# Tuning a nanobody against a TfoX C-terminal domain protein

The target is a bacterial TfoX C-terminal domain-containing protein, possibly just one domain of it: MDSKIENLTQMKNIGKVVAEKLIEVGITSPEELKALGSEQAFVRLQTIDETACLSMLQALEGAVQGIRWHNLPQERKEELKEFLHLRRI

The starting nanobody (VHH) is: QVQLVETGGGLVQPGGSLRLSCAASGFEFIFNAMGWARQVPGKGLEWVSRITLLGKAYYQDSVKGRFTISRDNAKSTVYLQMNSLKPEDTAVYYCAKITWFAGKRIALWGQGTQVTVSS

Backbone model:
């Protein structure tokens, strides 16, 4: 548990609270998060966190790309908004 | 597991029209951008068009105004309406599933359908 949290929190945008939630839904390493991708990780997190929102989705994408979420390419930010919209309908 | 099956290709005269269809399966269609690329004889593969999750369309300059991409989420199908066809549009056309993997945009292709524009 502690080493998994340490590894996940070394990713950009990932703090301890998010790392703990990721582990709870079976995403236990940076490699697993990168392979799964931000969108599917977000879908899993929604099963345990009804407050999951666009900022969490963007944080996950930034972690996968290795950049701060506000530096995501605009086209990718728009795609994530479209994904969230379709997910909630 | 992922399958993309293109249909609708054929032989057509210059100025004619064709409608390509791509039946998709093995993934959640509505959560993926889709597109079309083509392999022109003697040249490399080039993008033609793509369509976002909510239906925003993008086109290569040479086909803009002549080609229209669309999607039918209920049928898991993407279309390419090709009007005012020219001999230079002759190519094998591939349907593409566009996704993100490990922080990179990648495409998965079907087997293609031949379009020939000739007198």
């Amino acid at each position: 548990m502690d080493s998994k949290i340490e590894n996940l929190t070394q990713m950009k945008n990932i703090g301890k609270v998010v790392a703990e939630k990721l582990i709870e839904v079976g995403i236990t390493s940076p490699e697993e998060l990168k392979a799964l991708g931000s969108e599917q990780a977000f879908v899993r997190l929604q099963t345990i966190d009804e407050t999951a929102c666009l900022s969490m989705l963007q944080a996950l994408e930034g972690a996968v790309q290795g950049i701060r979420w506000h530096n995501l390419p605009q086209e990718r930010k728009e795609e994530l908004k479209e994904f969230l919209h379709l997910r909630r309908i | 597991q992922v399958q993309l099956v293109e249909t609708g290709g054929g032989l057509v005269q210059p100025g004619g029209s064709l409608r390509l269809s791509c039946a998709a399966s093995g993934f959640e269609f509505i959560f993926n951008a889709m597109g079309w690329a083509r392999q022109v004889p003697g040249k490399g593969l080039e993008w033609v068009s793509r369509i976002t999750l909510l239906g925003k369309a993008y086109y290569q300059d040479s086909v803009k105004g002549r080609f229209t991409i669309s999607r039918d989420n209920a049928k898991s199908t993407v279309y390419l309406q090709m009007n005012s066809l020219k001999p230079e549009d002759t190519a094998v056309y591939y349907c593409a599933k566009i996704t993100w993997f490990a922080g990179k945009r990648i495409a998965l292709w079907g087997q293609g359908t031949q379009v020939t524009v000739s007198s």

The site is mostly helical. Its main stretch carries the target's acidic E75, E78, E79 and E82, alongside R76, F83, H85, L86 and R87. Helical E39, Q40, E61 and Q65 and loop residues G66, I67 and P73 complete it.

Numbering runs sequentially along each chain, with no antibody scheme. Every swap is on the binder and is made in the parent, meaning the best design so far. All structures and binding changes here are computational predictions, not observations.

## 1. T52A + A102I + R105S

This variant changes T52 in CDR2 and A102 and R105 in CDR3. The starting design has no reliable placement on the target, so their contacts are unknown. Looking at these swaps, the predicted binding verdict is unfavorable. The variant cannot be placed either, leaving no structural explanation.

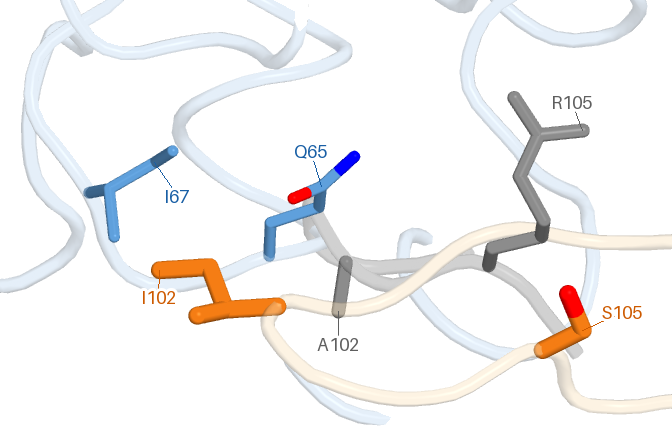
A102I and R105S near target Q65 and I67, with old side chains overlaid in gray, new ones in orange and target residues in blue. Throughout, dashed lines are the polar contacts of just the one model drawn; only those that persist from model to model count as bonds in the text.

## 2. F31Y + T52R + A102L

F31 in CDR1 gains a hydroxyl, T52 becomes long and cationic, and A102 grows, again with no old contacts to consult. Carrying these swaps, the binder is predicted to attach far more firmly, and it becomes the parent.

A defined pose appears. Binder R52 forms salt bridges with target E78 and E82 and also lies against E75 and E79. Y31 rests on target F83, L86 and R87, while L102 meets target K34 and A35. Arginine's charge and reach plausibly suit the glutamate cluster, though the three swaps share the credit.

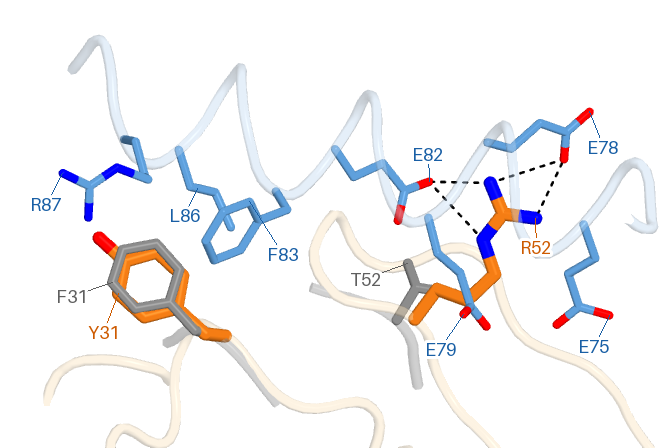
F31Y and T52R with target E75, E78, E79, E82, F83, L86 and R87.

## 3. R50N + Y58R

Both CDR2 residues contact target E75, R50 through a salt bridge and Y58 through packing. This variant's modelled binding underperforms the parent. R58 takes over the salt bridge, N50 makes no lasting contact, and binder R52 stops packing against E75. Relocating the charge apparently cannot replace the original arrangement.

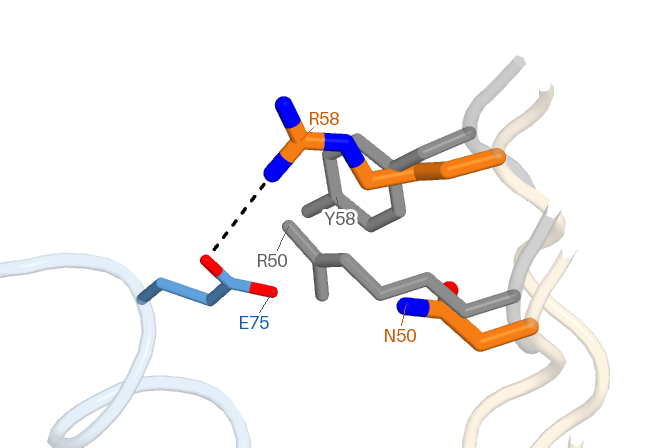
R50N and Y58R beside target E75.

## 4. R52P + L54F

R52 bridges to target E78 and E82, and L54 sits against target E82, H85 and L86. This variant is one to drop, with far worse predicted binding. No dependable pose remains. Proline removes the charge and constrains the backbone, a likely cause, although the bulkier F54 may contribute.

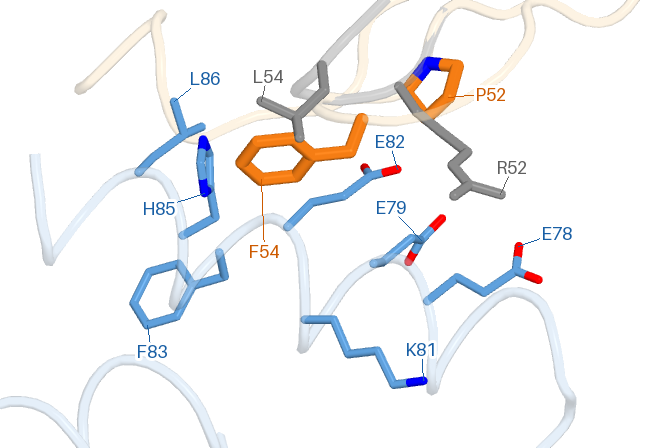
R52P and L54F overlaid on the parent's pose, near target E78, E82, H85 and L86.

## 5. N32F + A33S

Neither CDR1 residue has a persistent target contact in the parent. For N32F + A33S, the computed binding verdict is favorable, and both swaps carry forward. S33 only grazes target E79, and F32 makes no stable contact, so the interface does little to explain the gain.

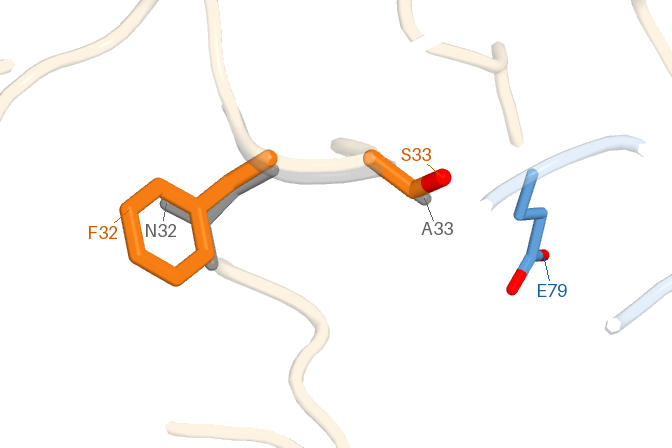
N32F and A33S with target E79.

## 6. R50Y + W100Q

R50 pairs with target E75, while W100 in CDR3 leans on target R76 and hydrogen-bonds to E79. With these swaps, the binder is expected to attach less firmly. Y50 packs against E75 and hydrogen-bonds to it, and Q100 still touches R76 but loses the E79 bond. The missing charge, the missing indole or both could account for the loss.

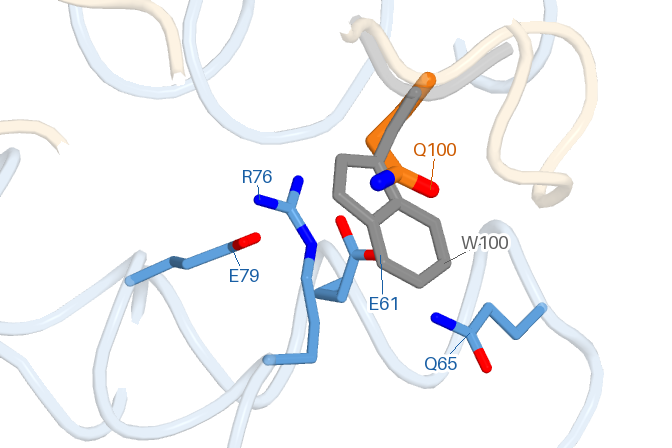
W100Q among target E61, Q65, R76 and E79.

## 7. L53Y + L102K

L53 in CDR2 nestles against target E82, F83 and L86, and L102 touches target K34. The variant's predicted binding falls short of the parent's.

Y53 hydrogen-bonds to target E39 and R76 and packs against E79, E82 and F83, but leaves L86. Binder K102 and G103 make backbone hydrogen bonds to target Q65. Meanwhile, Y31 loses target R87, and R105 loses its salt bridge to target E79. The added hydrogen bonds seemingly do not repay those losses.

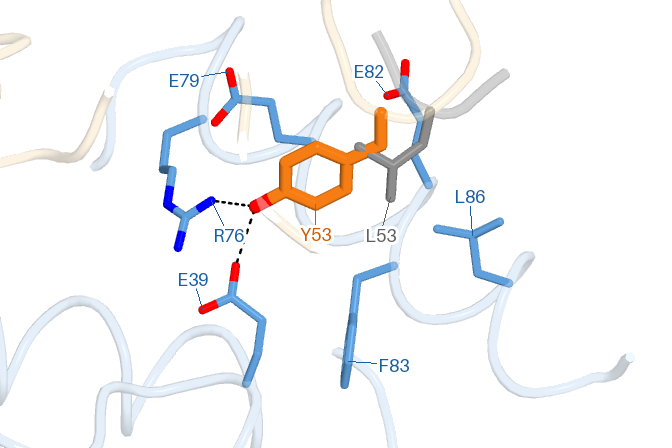
L53Y with target E39, R76, E79, E82, F83 and L86.

## 8. T99N + I106T

Neither T99 nor I106, both in CDR3, holds a steady contact with the target. This variant is a keeper: it is predicted to bind better and becomes the parent.

The new residues make no steady contact either, but others adjust. Binder F32 reaches target E39, S33 hydrogen-bonds to target E79, and R52 trades packing against E79 for E78. L102 lets go of target K34, and R105 loses its E79 bridge. An indirect effect through loop shape is a reasonable guess.

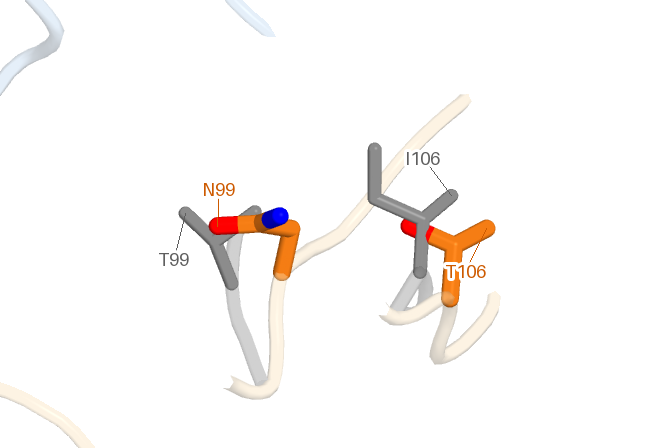
T99N and I106T, with the old binder overlaid on the new pose and no target residue close enough to draw.

## 9. S33R + R52Y

S33 hydrogen-bonds to target E79, and R52 lies among target E75, E78 and E82. Looking at this pair, the predicted verdict is strongly unfavorable. The binder no longer settles into a credible pose. Tyrosine cannot form salt bridges, and arginine may be too large for the space serine occupies.

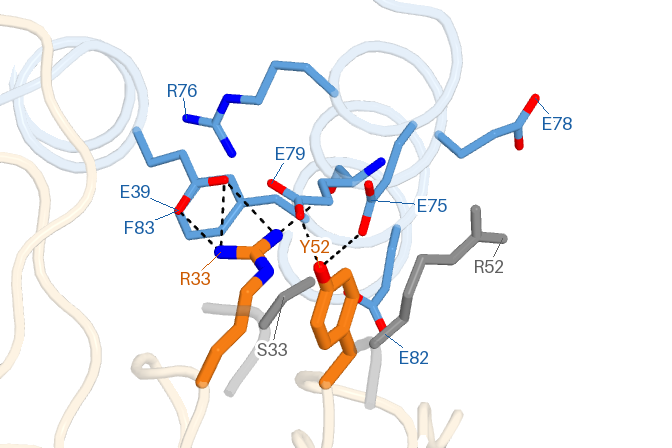
S33R and R52Y with target residues including E75, E78, E79 and E82.

## 10. R52T + F101Y + R105I

R52 pairs with target E78 and E82, R105 pairs with target E75, and F101 just brushes target Q65. Carrying these swaps, the binder is expected to hold far less firmly. T52 hydrogen-bonds to E82, while I105 and Y101 only skim E75 and Q65, respectively. Removing two positive charges from opposite an acidic surface is the likeliest problem.

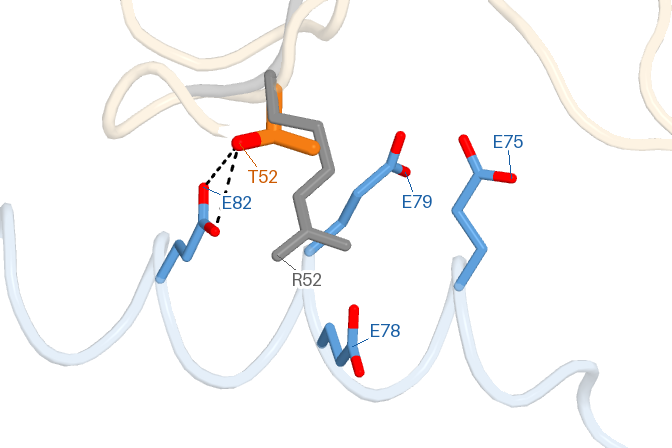
R52T facing target E75, E78, E79 and E82.

## 11. R50K + F101Q

R50 has its salt bridge to target E75, and F101 makes only glancing contact with target Q65. This variant's computed binding underperforms the parent by a wide margin.

K50 keeps the bridge, and Q101 has no stable contact. Elsewhere, binder F32 loses target E39, and S33 and L53 lose their contacts with target E79. Arginine's shape may matter beyond its charge, or F101 may support its loop. This variant cannot separate the two.

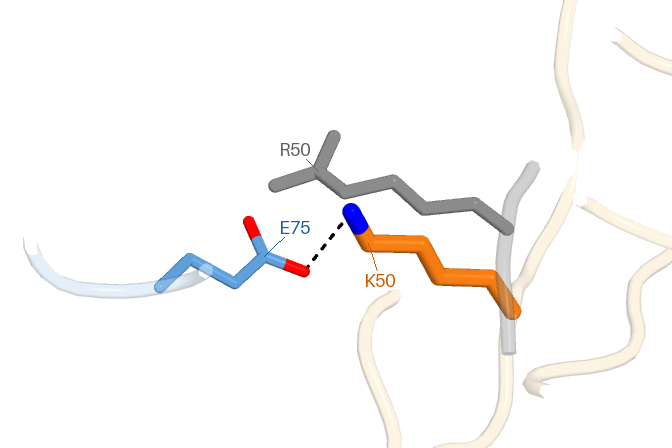
R50K next to target E75.

## 12. R52E + L54I + R105G

R52 and R105 both pair with target glutamates, and L54 covers target E82, H85 and L86. This one is a drop, predicted to bind far worse. It has no trustworthy pose. Reversing one charge and deleting another probably turns attraction into repulsion, with the part played by L54I unclear.

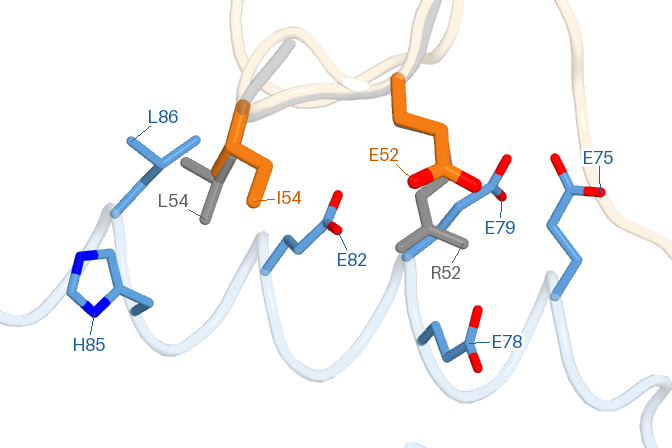
R52E and L54I overlaid on the parent's pose, near target E75, E78, E82, H85 and L86.

## 13. R50N + L53I

R50 bridges to target E75. L53 contacts target E79, E82, F83 and L86, with a backbone hydrogen bond to E82. For these swaps, the modelled binding verdict is heavily unfavorable.

The pose shifts. N50 loses E75, and I53 keeps most of the packing but gives up E79 and the backbone bond. R50N also features in variant 3's loss, making it a suspect, though isoleucine's branching near the backbone could add strain.

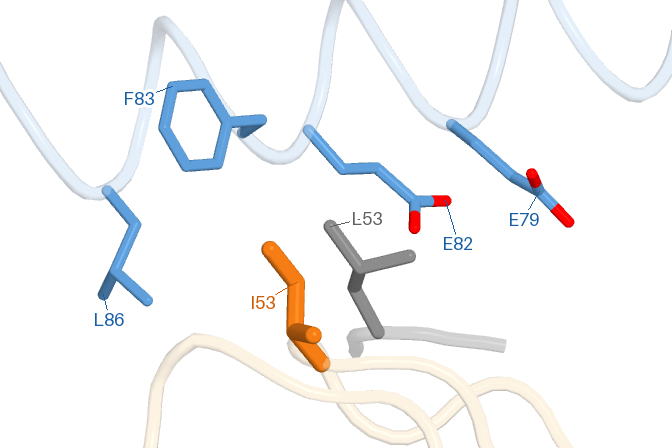
L53I against target E79, E82, F83 and L86.

## 14. S33F + W100Y + F101M

S33 and W100 both hydrogen-bond to target E79. W100 also spans target Q65, P73 and R76, while F101 hardly reaches Q65. With all three swaps, the binder is predicted to attach far less firmly. No convincing pose emerges. Crowding at position 33 and a smaller ring at 100 are possible causes.

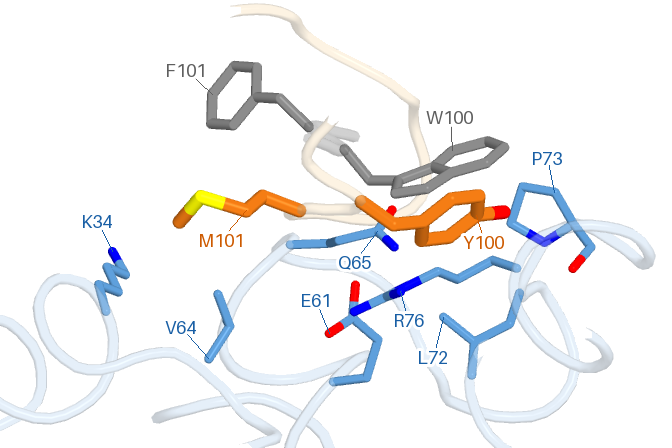
W100Y and F101M overlaid on the parent's pose, near target E61, Q65, P73 and R76.

## 15. L53N + L54P + F101M

Together the two leucines cover target E79, E82, F83, H85 and L86, and F101 grazes target Q65. The variant's predicted binding trails the parent badly. N53 has no lasting contact, P54 keeps only L86, and M101 still grazes Q65. Binder Y31 also loses L86. Dismantling the hydrophobic packing probably explains much of this.

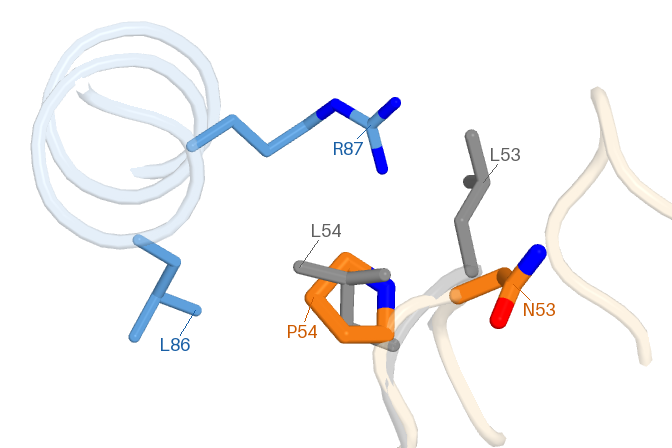
L53N and L54P near target L86 and R87, with the old binder overlaid on the new pose.

## 16. W100Y + R105L

W100 lies across target Q65, P73, R76 and E79, and R105 bridges to target E75. This variant is a drop, with much weaker computed binding. Y100 retains R76 and the E79 hydrogen bond but misses Q65 and P73, and L105 finds no steady partner. Reduced ring coverage and lost charge may both count.

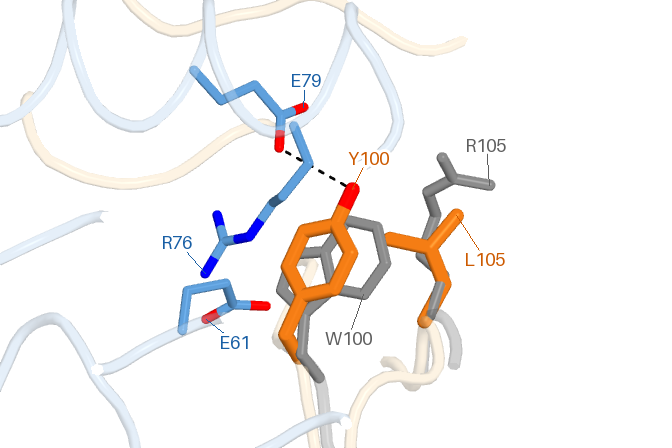
W100Y and R105L near target E61, R76 and E79, with the old binder overlaid on the new pose.

## 17. Y31L + F101Y

Y31 rests on target F83, L86 and R87, while F101 lightly touches target Q65. Looking at these two, the predicted verdict is unfavorable. L31 keeps F83 and L86 but not R87, Y101 remains marginal, and binder F32 loses target E39. Leucine may be too short for the whole patch, though F101Y could also cost something.

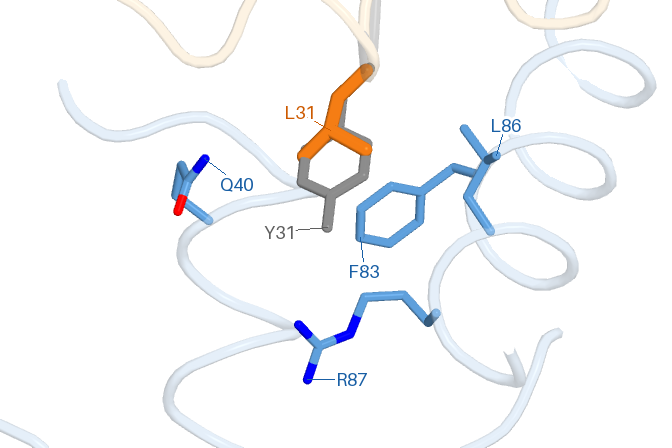
Y31L with target Q40, F83, L86 and R87.

## 18. R52E + L54I

R52 bridges to target E78 and E82, and L54 contacts target E82, H85 and L86. Carrying this pair, the binder is expected to attach far less firmly. The pose is lost as in variant 12, so R105G is not needed for that result. Repulsion of E52 by the target's glutamates is the natural inference.

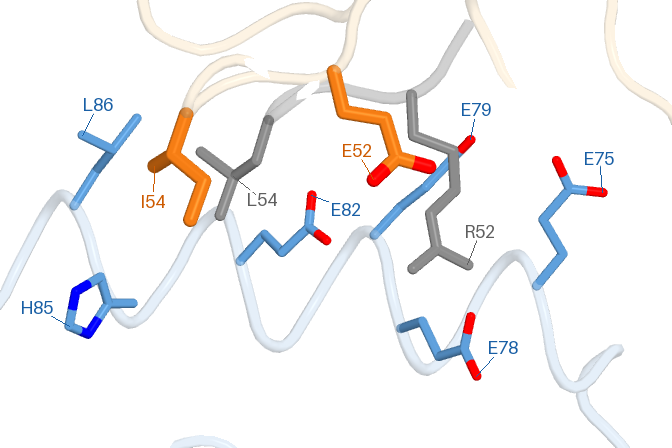
R52E and L54I with target E75, E78, E79, E82, H85 and L86.

## 19. R52H + G103W

R52 sits in the target's glutamate cluster, and G103 makes a backbone hydrogen bond to target Q65. This variant's modelled binding falls far below the parent's, and it cannot be placed reliably. Histidine is shorter than arginine and mostly neutral, and tryptophan may not fit where glycine approaches the target.

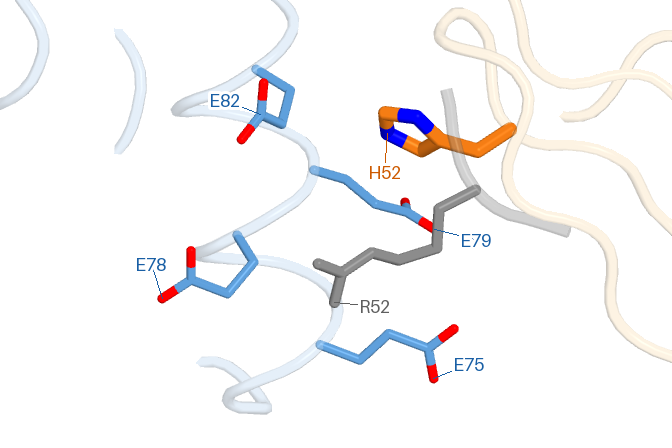
R52H facing target E75, E78, E79 and E82.

## What this target wants

The best design is variant 8, which carries F31Y + N32F + A33S + T52R + T99N + A102L + I106T. It is predicted to bind far better than the start, with moderate confidence in the modelled interface.

Its sequence is: QVQLVETGGGLVQPGGSLRLSCAASGFEFIYFSMGWARQVPGKGLEWVSRIRLLGKAYYQDSVKGRFTISRDNAKSTVYLQMNSLKPEDTAVYYCAKINWFLGKRTALWGQGTQVTVSS

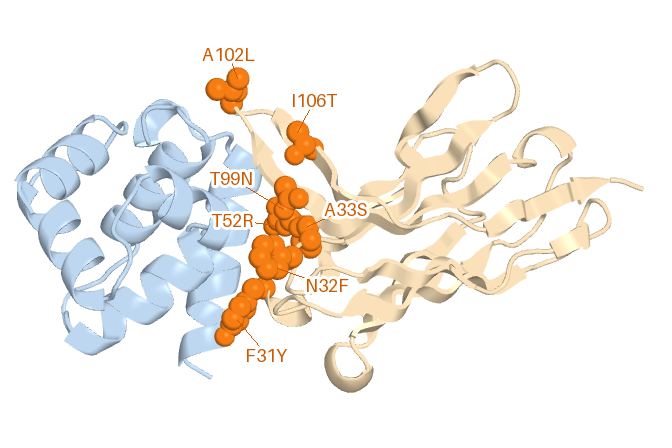
The final complex, with the target pale blue, the binder pale orange and side chains that differ from the start as orange spheres.

The predictions favor arginines facing the acidic helix: binder R52 against target E78 and E82, and R50 and R105 against target E75, where Y58 also packs. Every variant that replaces R52 fares far worse. Since swaps always come in groups, however, each preference at a single position is an inference.

Beside those charges, they favor hydrophobic cover for target F83 and L86, supplied by a tyrosine at binder position 31 and leucines at 53 and 54. A small hydrogen-bonding residue at 33 suits target E79, with binder F32 resting on target E39. In CDR3, they favor a broad tryptophan at 100, with the backbones of L102 and G103 bonding to target Q65. Binder N99 and T106 seem to help indirectly as a pair.

On these predictions, avoid neutral or acidic replacements for the arginines, proline at 52 or 54, bulk at 33 or 103, and smaller side chains at 31 or 100. Be cautious with F101 too: it scarcely meets the target, yet every variant that changes it is predicted to bind worse.